Reshaping a minibinder against a RadC-like JAB domain

A methionine sits on a helix of the target, a RadC-like JAB domain-containing protein from Ferrithrix thermotolerans, with several greasy side chains of a 66-residue minibinder gathered around it. Every structure and binding effect described here is computed, and none is measured.

The target sequence is MVPNSLTRIRTFFRPRKEPASHPEALQERHLTLPRRIDDPASAASTARALLLNRREDVTLVLCMDDRHRFVGHAVVAVGWVQASRLSARPVVMGATACQATGCVLVRYGRYRALHATEAEVAFRAIADAAARHGLAVVDHLVMVPSGEGSAFLGM

The starting binder is MSKRERRILKQFKKLFKDEPYELERDGNRRKFKFRFDDGQYMEITVYYDEDGNYKYVEAEFKDEEQ

The predicted pose of the binder on its target:
């Protein structure tokens, strides 16, 4: 059965309250990433933290296990890449390195015209190829650097 | 080499027939490099906490090595 991509986010993610900032978070001087990716906000927050110091456009996968725990990430392209030219190979290889069963594909960069049909076709091609390797590519987010939340590939 | 590192390497070798290429050890992290036929490569970094337990993996796919 082919999943309906337009409803996938609501069935995969649940709303989650963001914690307030705490001084203790600075005590260890290490990046604290969320343990789970449960909703678009946590996915976007994780991606933003991972890309904080990047100045170029990046295509990223956020990797999860079968309990939606964040287990790693992979930078699969640096520089702007048209959606139609994205490849499943680095997605699968990155997720395999993380021993993930699922991932979220994130395109992060300066404003880009969203070509919804082209992006959806590319997302589906990647998801189909990944499924042959036991990897669920559950969603596709488009994010911009200027502090916006996650953007979904929608209508 | 940790059990998780062996698993990662075994999966890569099984899936892509590639050998690890260069290891880096720096504090609580280990880095692996997988070079492909087309000049592209993947750097994989495994992070551990202070107790030596697995924390998470970072991977980056790159075009050419200089």
């Amino acid at each position: 059965m082919v999943p309906n991509s337009l409803t996938r986010i609501r069935t995969f993610f649940r709303p989650r309250k963001e914690p307030a900032s705490h001084p203790e978070a600075l005590q260890e001087r290490h990046l604290t990433l969320p343990r789970r990716i449960d909703d678009p906000a946590s996915a976007a927050s994780t991606a933003r933290a991972l890309l904080l110091n990047r100045r170029e456009d990046v295509t990223l996968v956020l990797c999860m296990d079968d309990r939606h725990r964040f287990v790693g990430h992979a930078v699969v392209a640096v520089g702007w890449v048209q959606a139609s030219r994205l490849s499943a190979r680095p997605v699968v290889m990155g997720a395999t390195a993380c021993q993930a069963t699922g991932c979220v594909l994130v395109r992060y960069g300066r404003y880009r015209a969203l070509h919804a049909t082209e992006a959806e076709v590319a997302f589906r091609a990647i998801a189909d190829a990944a499924a042959r390797h036991g990897l669920a590519v559950v969603d596709h987010l488009v994010m911009v650097p200027s502090g916006e939340g996650s953007a979904f590939l929608g209508m | 080499m940790s059990k998780r590192e062996r698993r990662i390497l075994k999966q890569f070798k099984k899936l892509f027939k590639d050998e690890p290429y260069e290891l880096e050890r720096d504090g609580n992290r280990r880095k692996f490099k997988f070079r492909f036929d087309d000049g592209q490569y993947m750097e994989i970094t495994v992070y551990y906490d202070e107790d030596g337990n697995y924390k998470y993996v970072e991977a980056e796919f790159k075009d050419e090595e200089q």

That methionine is the target's M93, part of a surface that also includes R89, P90, G94, T96, A97 and C98. The binder covers this surface with its first helix and its sheet, while its fourth strand pairs with the target strand running from V71 to V75. Each trial makes one or more swaps in the best design so far, which at first is the starting binder.

The first trial is R4N+A59R. The binder's helical R4 hydrogen bonds to the target's Q99, and A59, on the fourth strand, pairs with the backbone of target H73 and V75 while touching A74. Swap in R4N+A59R and the binder ends up weaker in the prediction. No reliable pose emerges. Arginine may be too large for the space beside the paired strands, though the change at position 4 could also be responsible.

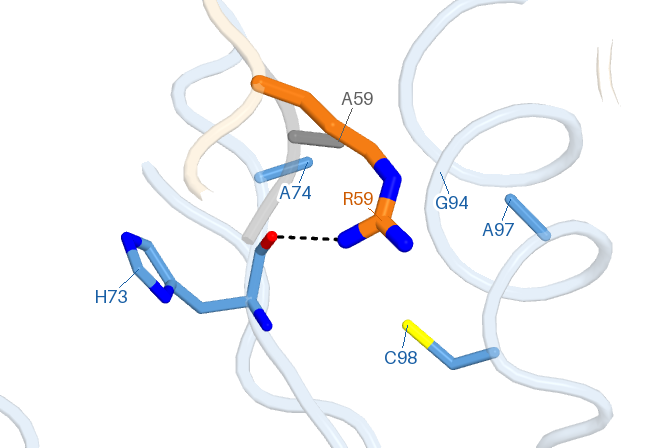
A59R near target H73, A74, G94, A97 and C98, with the old side chain gray, the new one orange and the target's residues blue. Each close-up shows one of several predicted models, with close polar atoms joined by dashes; the description keeps to bonds found in a majority of the models.

Y56K replaces a fourth-strand tyrosine that lies against the target's L33 and G72. Its predicted effect on binding is about nil. The lysine finds no lasting partner, binder Y54 loses its hydrogen bond to target V71, and binder M42 trades target G94 for P90. The ring's contacts appear dispensable here, but the swap brings no gain and is left behind.

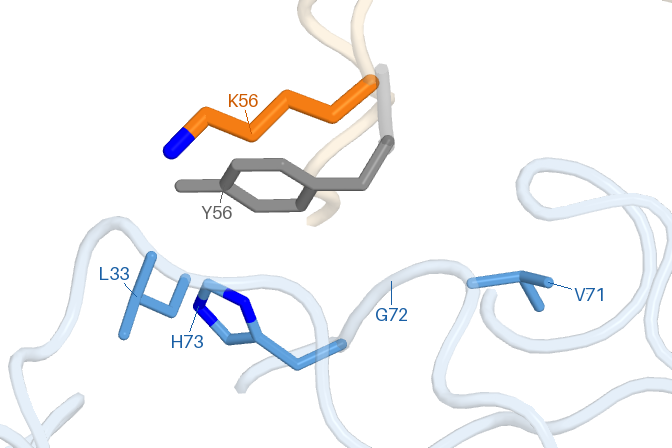
Y56K beside target L33, V71, G72 and H73.

L15M changes a leucine in the binder's helix that only grazes the target's V92, T96 and H133. For the binder in complex with the target, L15M is computed to be roughly affinity-neutral. The methionine reaches target M93, while binder M42 lets go of G94, so one small nonpolar contact may simply replace another.

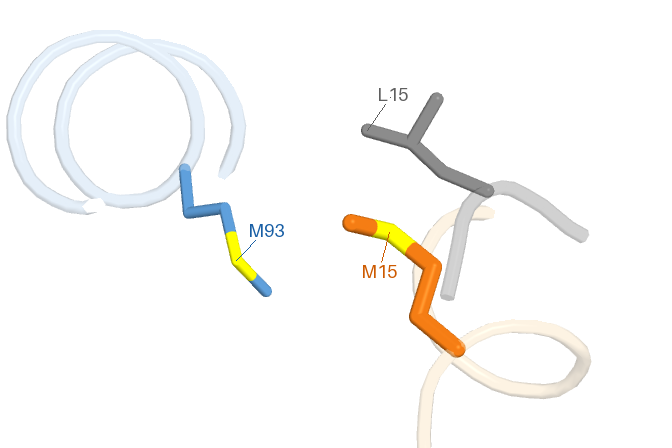
L15M with target M93, the old binder laid onto the new pose.

L15F puts an aromatic ring in place of the same lightly engaged leucine. As a result of L15F, predicted affinity holds about steady. The ring also meets target M93, but binder I8 and M42 lose touch with target A97 and G94. This position seems to accept extra bulk without rewarding it, and leucine stays.

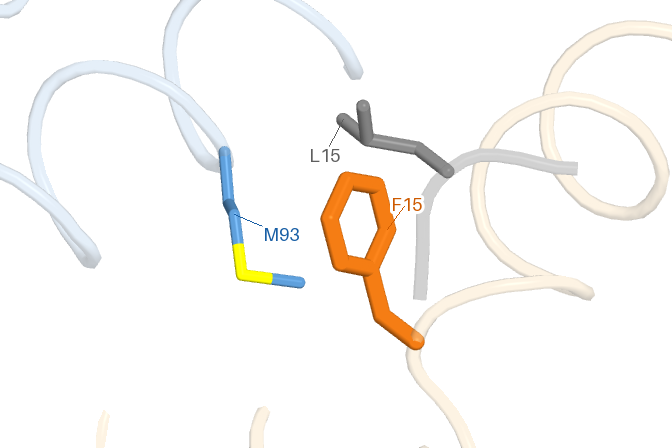
L15F with target M93, the old binder laid onto the new pose.

V57E alters a fourth-strand valine whose backbone bonds to the target's V71 and H73 and whose side chain rests against A97 and C98. Assuming the binder acquires V57E, the complex is predicted to be less stable. The model cannot place this variant with confidence. A likely reason is that the spot suits a compact nonpolar group, whereas glutamate is longer and brings a charge that is costly to bury.

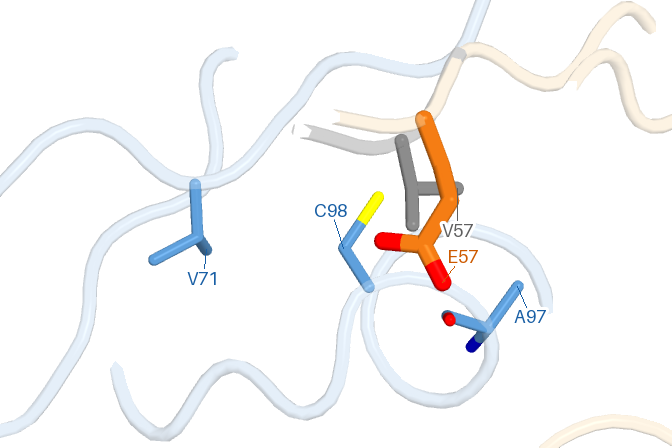
V57E among target V71, A97 and C98.

F12M replaces a phenylalanine in the binder's helix that spans the target's M93, T96 and A97. With F12M, binding is expected to stay about level with the best design so far. Methionine keeps T96 and A97 but gives up M93. A flexible hydrophobic chain can evidently stand in for the ring, though not improve on it, so F12 remains.

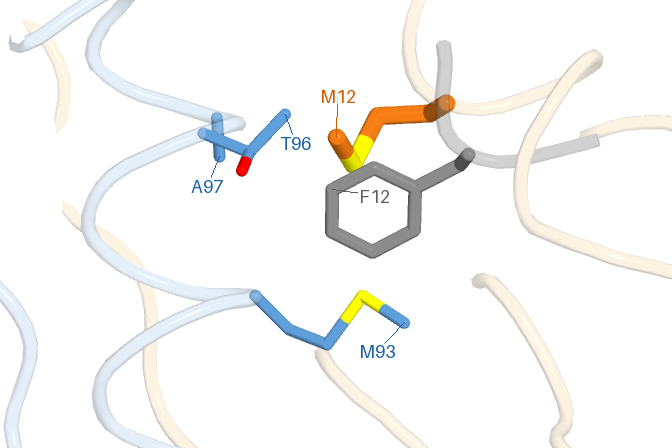
F12M beside target M93, T96 and A97.

V57W returns to the binder valine that faces the target's A97 and C98 from the paired strand. Swap in V57W and the modelled binder ends up weaker. Its placement on the target becomes uncertain. Tryptophan is hydrophobic but far bigger than valine, so taken with V57E, this suggests that a good fit here depends on size as well as greasiness.

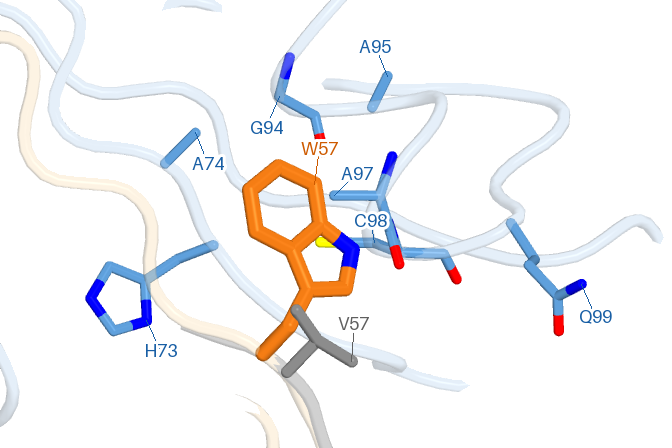
V57W laid onto the earlier design's pose, among target H73, A74, G94, A95, A97, C98 and Q99.

F61W enlarges the ring at the end of the binder's fourth strand, where phenylalanine bonds through its backbone to the target's V75 and touches V76 and P90. The predicted effect on binding is favorable. Tryptophan keeps all of this and extends to target R89 and M93. There appears to be room at this end of the strand for a broader ring to cover more of the target's helix. F61W is carried forward.

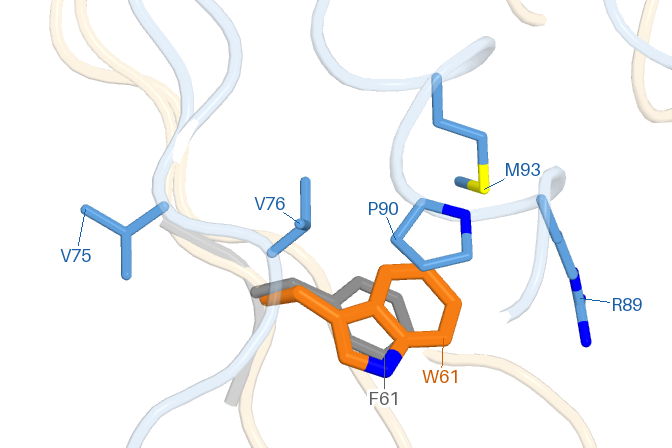
F61W with target V75, V76, R89, P90 and M93.

I44W changes an isoleucine on the binder's third strand that sits against the target's A97. In the modelled complex, I44W is a strongly affinity-reducing change. No dependable pose is found. Target G94 and A97 are so small that the binder can approach closely, and a tryptophan here probably props the surfaces apart.

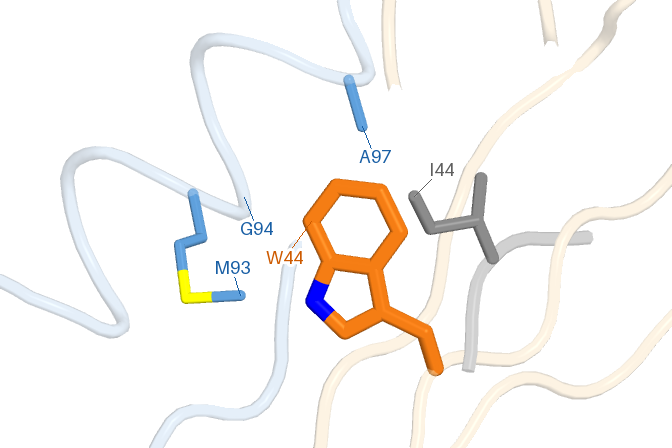
I44W near target M93, G94 and A97.

L15S shrinks the binder's helical leucine, which in the current design touches the target's T96. Following L15S, computed affinity is essentially unchanged. Serine makes no persistent contact. Elsewhere, binder I8 gains target Q99, while binder F36 loses R89 and Y56 loses F70 and G72. With methionine, phenylalanine and serine all tolerated, position 15 seems to contribute little, and it stays leucine.

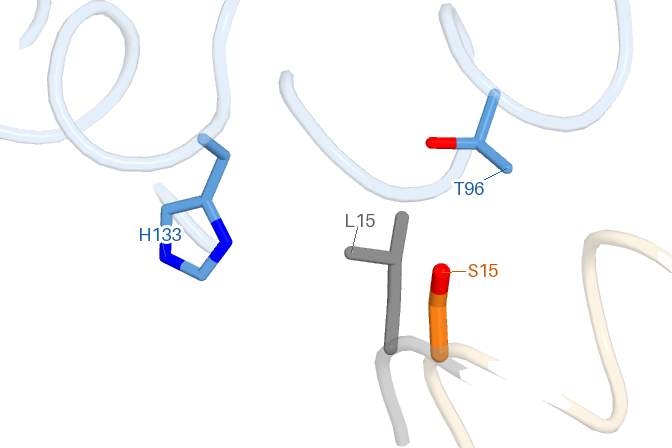
L15S beside target T96 and H133.

Q11L+A59Q pairs a swap at the binder's helical Q11, which just brushes the target's T96 and Q99, with one at A59, which is backbone-paired with target H73 and V75 and touches A74. If the binder acquires both, the complex is expected to be far less stable. The prediction settles on no trustworthy arrangement. Both trials that enlarge A59 have this result, which points to crowding, although neither tests that position alone.

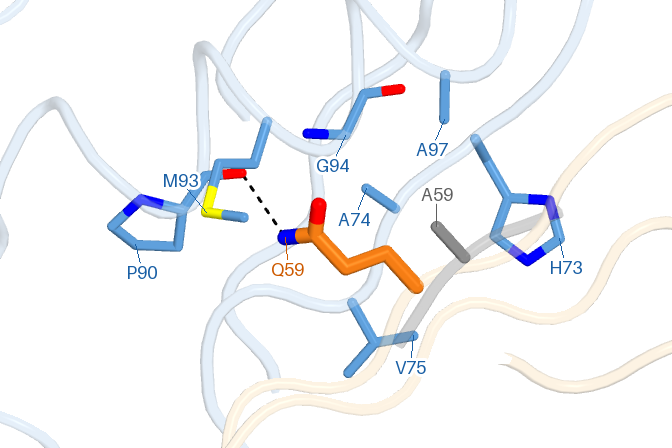
A59Q among target H73, A74, V75, P90, M93, G94 and A97.

D18N removes the charge from a binder loop aspartate that has no regular contact with the target. With D18N, binding is expected to increase greatly relative to the best design so far. The asparagine makes no lasting contact either. Binder M42 gains target P90, while binder F12 loses T96 and W61 loses M93. These shifts do not explain so large a gain; an effect on the loop's shape or the binder's charge is only a guess. D18N is kept alongside F61W.

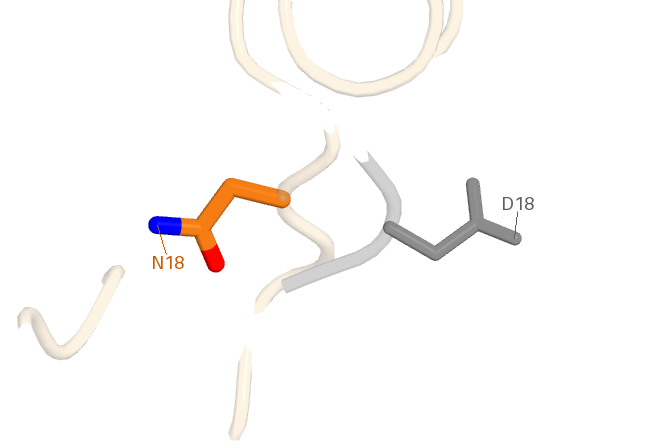
D18N, the old binder laid onto the new pose, with no target residue close enough to draw.

R7I+F16E changes the binder's helical R7, which leans on and hydrogen bonds to the target's Q99, and the loop residue F16, which now lies across target V92, M93 and T96. Swap in this pair and the binder ends up weaker by prediction. It adopts a different pose, in which I7 has no steady partner and E16 only skims the target's R8. Giving up a polar anchor and a hydrophobic contact together may unseat the helix, but the two effects cannot be separated.

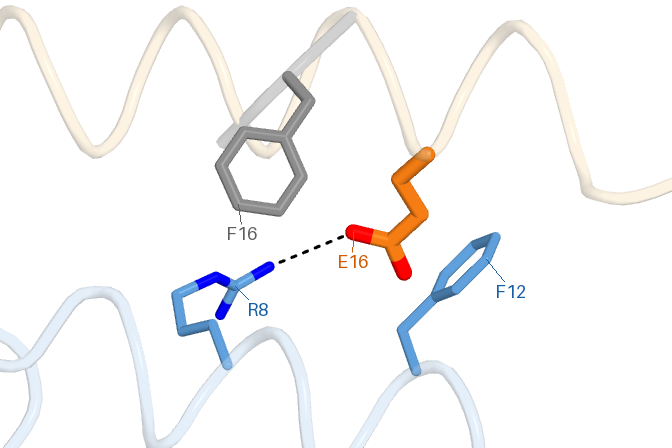
F16E with the target's R8 and F12, the old binder laid onto the new pose.

R4V+F16L shortens the binder's R4, which rests against the target's Q99, and replaces the ring that covers target V92, M93 and T96. The computed effect on binding is close to null. The pose shifts, leaving V4 faintly touching Q99 and L16 without a regular contact. Binder F12, Y56 and W61 gain interactions, including a hydrogen bond from W61 to the backbone of target P90, while binder I8 and M42 lose some. The gains plausibly offset the losses, and neither swap is kept.

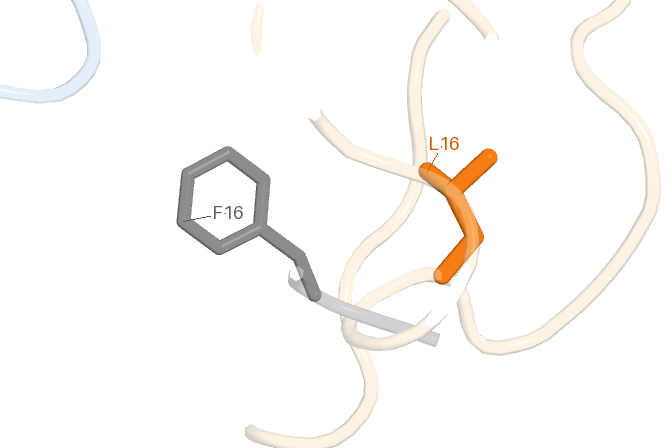
F16L, the old binder laid onto the new pose, with no target residue near enough to show.

E65Q neutralizes a glutamate in the binder's tail that has no steady hold on the target. For the modelled complex, this is an approximately affinity-neutral change, and it is not retained. The glutamine is just as uninvolved. Compared with D18N, it suggests that removing a negative charge is not enough in itself.

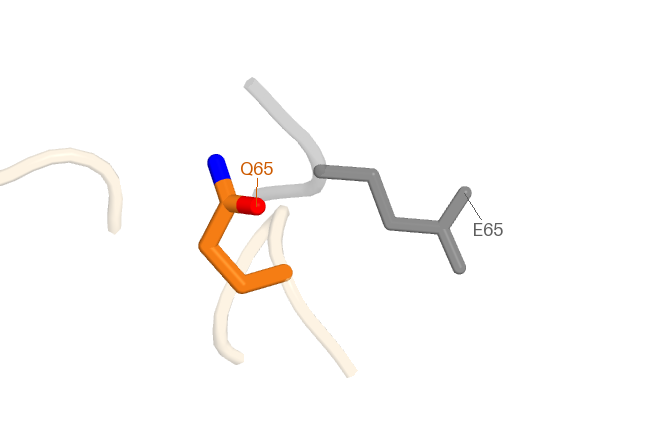
E65Q, the old binder laid onto the new pose, with no target residue within drawing range.

R29Q replaces an arginine on the binder's second strand that forms a salt bridge with the target's E24. After R29Q, predicted affinity holds at about the same level. The bridge disappears, as does the hydrogen bond from binder R7 to target Q99. A peripheral ion pair competes with water, which may be why losing it costs so little. R29 stays.

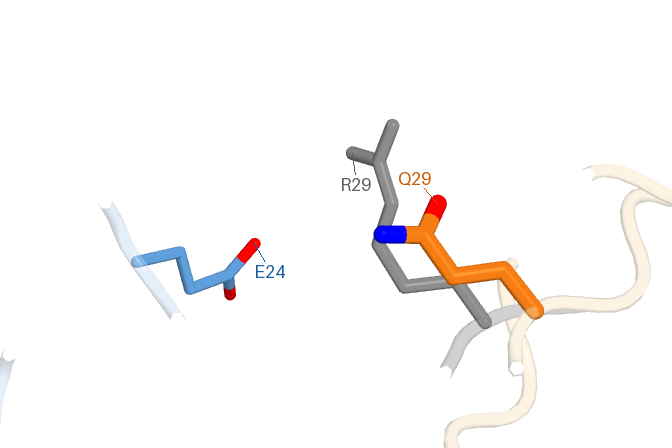
R29Q and the target's E24.

E58T changes a fourth-strand glutamate that lies against the target's H73. Assuming the binder acquires E58T, the complex is predicted to be about as stable as before. Threonine keeps that contact, though binder I8 loses target A97 and binder Y54 loses its bond to V71. Threonine suits strands and the charge seems unnecessary, but with nothing gained, E58 remains.

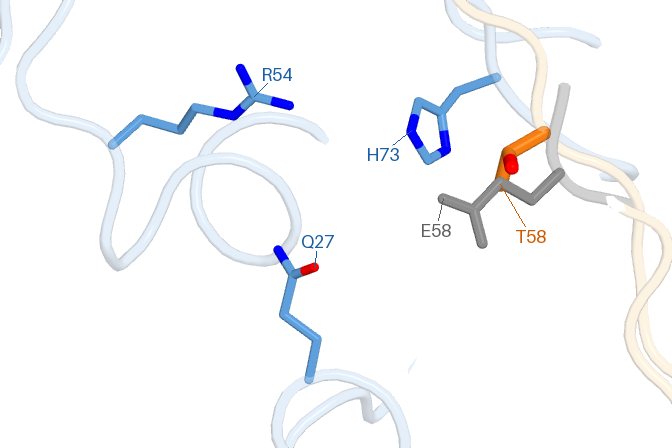
E58T near target Q27, R54 and H73.

F16E+E64A swaps the binder's loop phenylalanine, resting on the target's V92, M93 and T96, together with a tail glutamate that has no lasting target contact. With this pair, binding is expected to increase relative to the best design so far. E16 forms a salt bridge with target R89 and still touches M93, while A64 stays unengaged. Binder F12 regains T96, L15 settles against M93 and T96, and M42 loses P90. The new bridge is a plausible contributor, but F16E is never tested alone, and with R7I it gave a different pose and a worse prediction. Both swaps are carried forward.

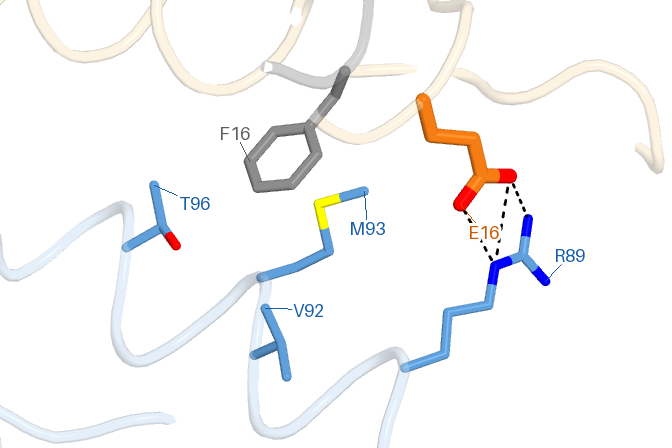
F16E with target R89, V92, M93 and T96.

K55H+E60Q alters two residues of the binder's fourth strand: K55, which has no consistent target partner, and E60, which forms a salt bridge with the target's R54 and touches V75. Swap in K55H+E60Q and the binder ends up much weaker in the model. The pose shifts, H55 meets target L31, Q60 keeps V75 but loses the bridge, and binder I8 leaves A97. The missing charge pair is a reasonable suspect, though the histidine may share the blame.

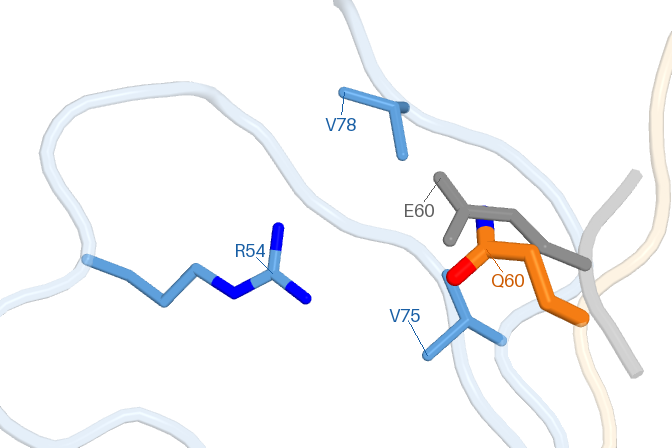
E60Q beside target R54, V75 and V78.

The best design overall carries F16E+D18N+F61W+E64A. It is predicted to bind far better than the start, and its interface is modelled with confidence.

Its sequence is MSKRERRILKQFKKLEKNEPYELERDGNRRKFKFRFDDGQYMEITVYYDEDGNYKYVEAEWKDAEQ

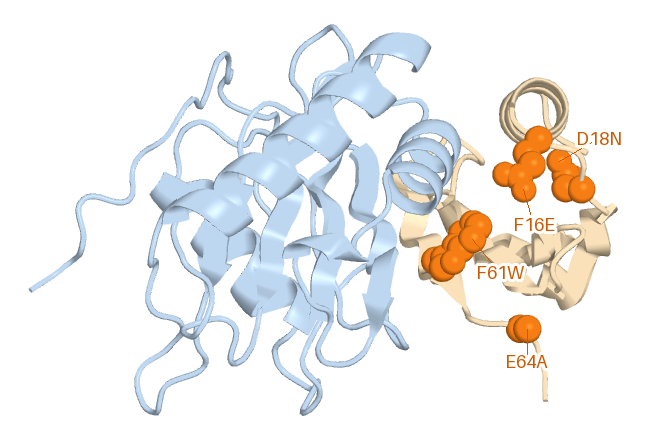
The whole final complex, with the target pale blue, the binder pale orange and the side chains that differ from the start as orange spheres.

For this target, the predictions favor a binder that pairs its backbone, through positions 57, 59 and 61, with the target's V71, H73 and V75, and fits closely over the helix around M93 and A97. That fit appears to call for compact nonpolar side chains at binder positions 44 and 57, probably alanine at 59, and a broad tryptophan at 61. Binder position 12 accepts phenylalanine or methionine, while 15, 56 and 58 tolerate the quite different residues tried.

Around this core, the favored design sets binder E16 and D38 against target R89, E60 against R54, and R7 against Q99, although no trial isolates these interactions. It also keeps A64, inherited with E16, and N18, whose large predicted benefit the contacts leave unexplained. The predictions argue against tryptophan at 44 or 57 and glutamate at 57, and, less certainly because other swaps came along, against enlarging A59 or giving up R7 or E60.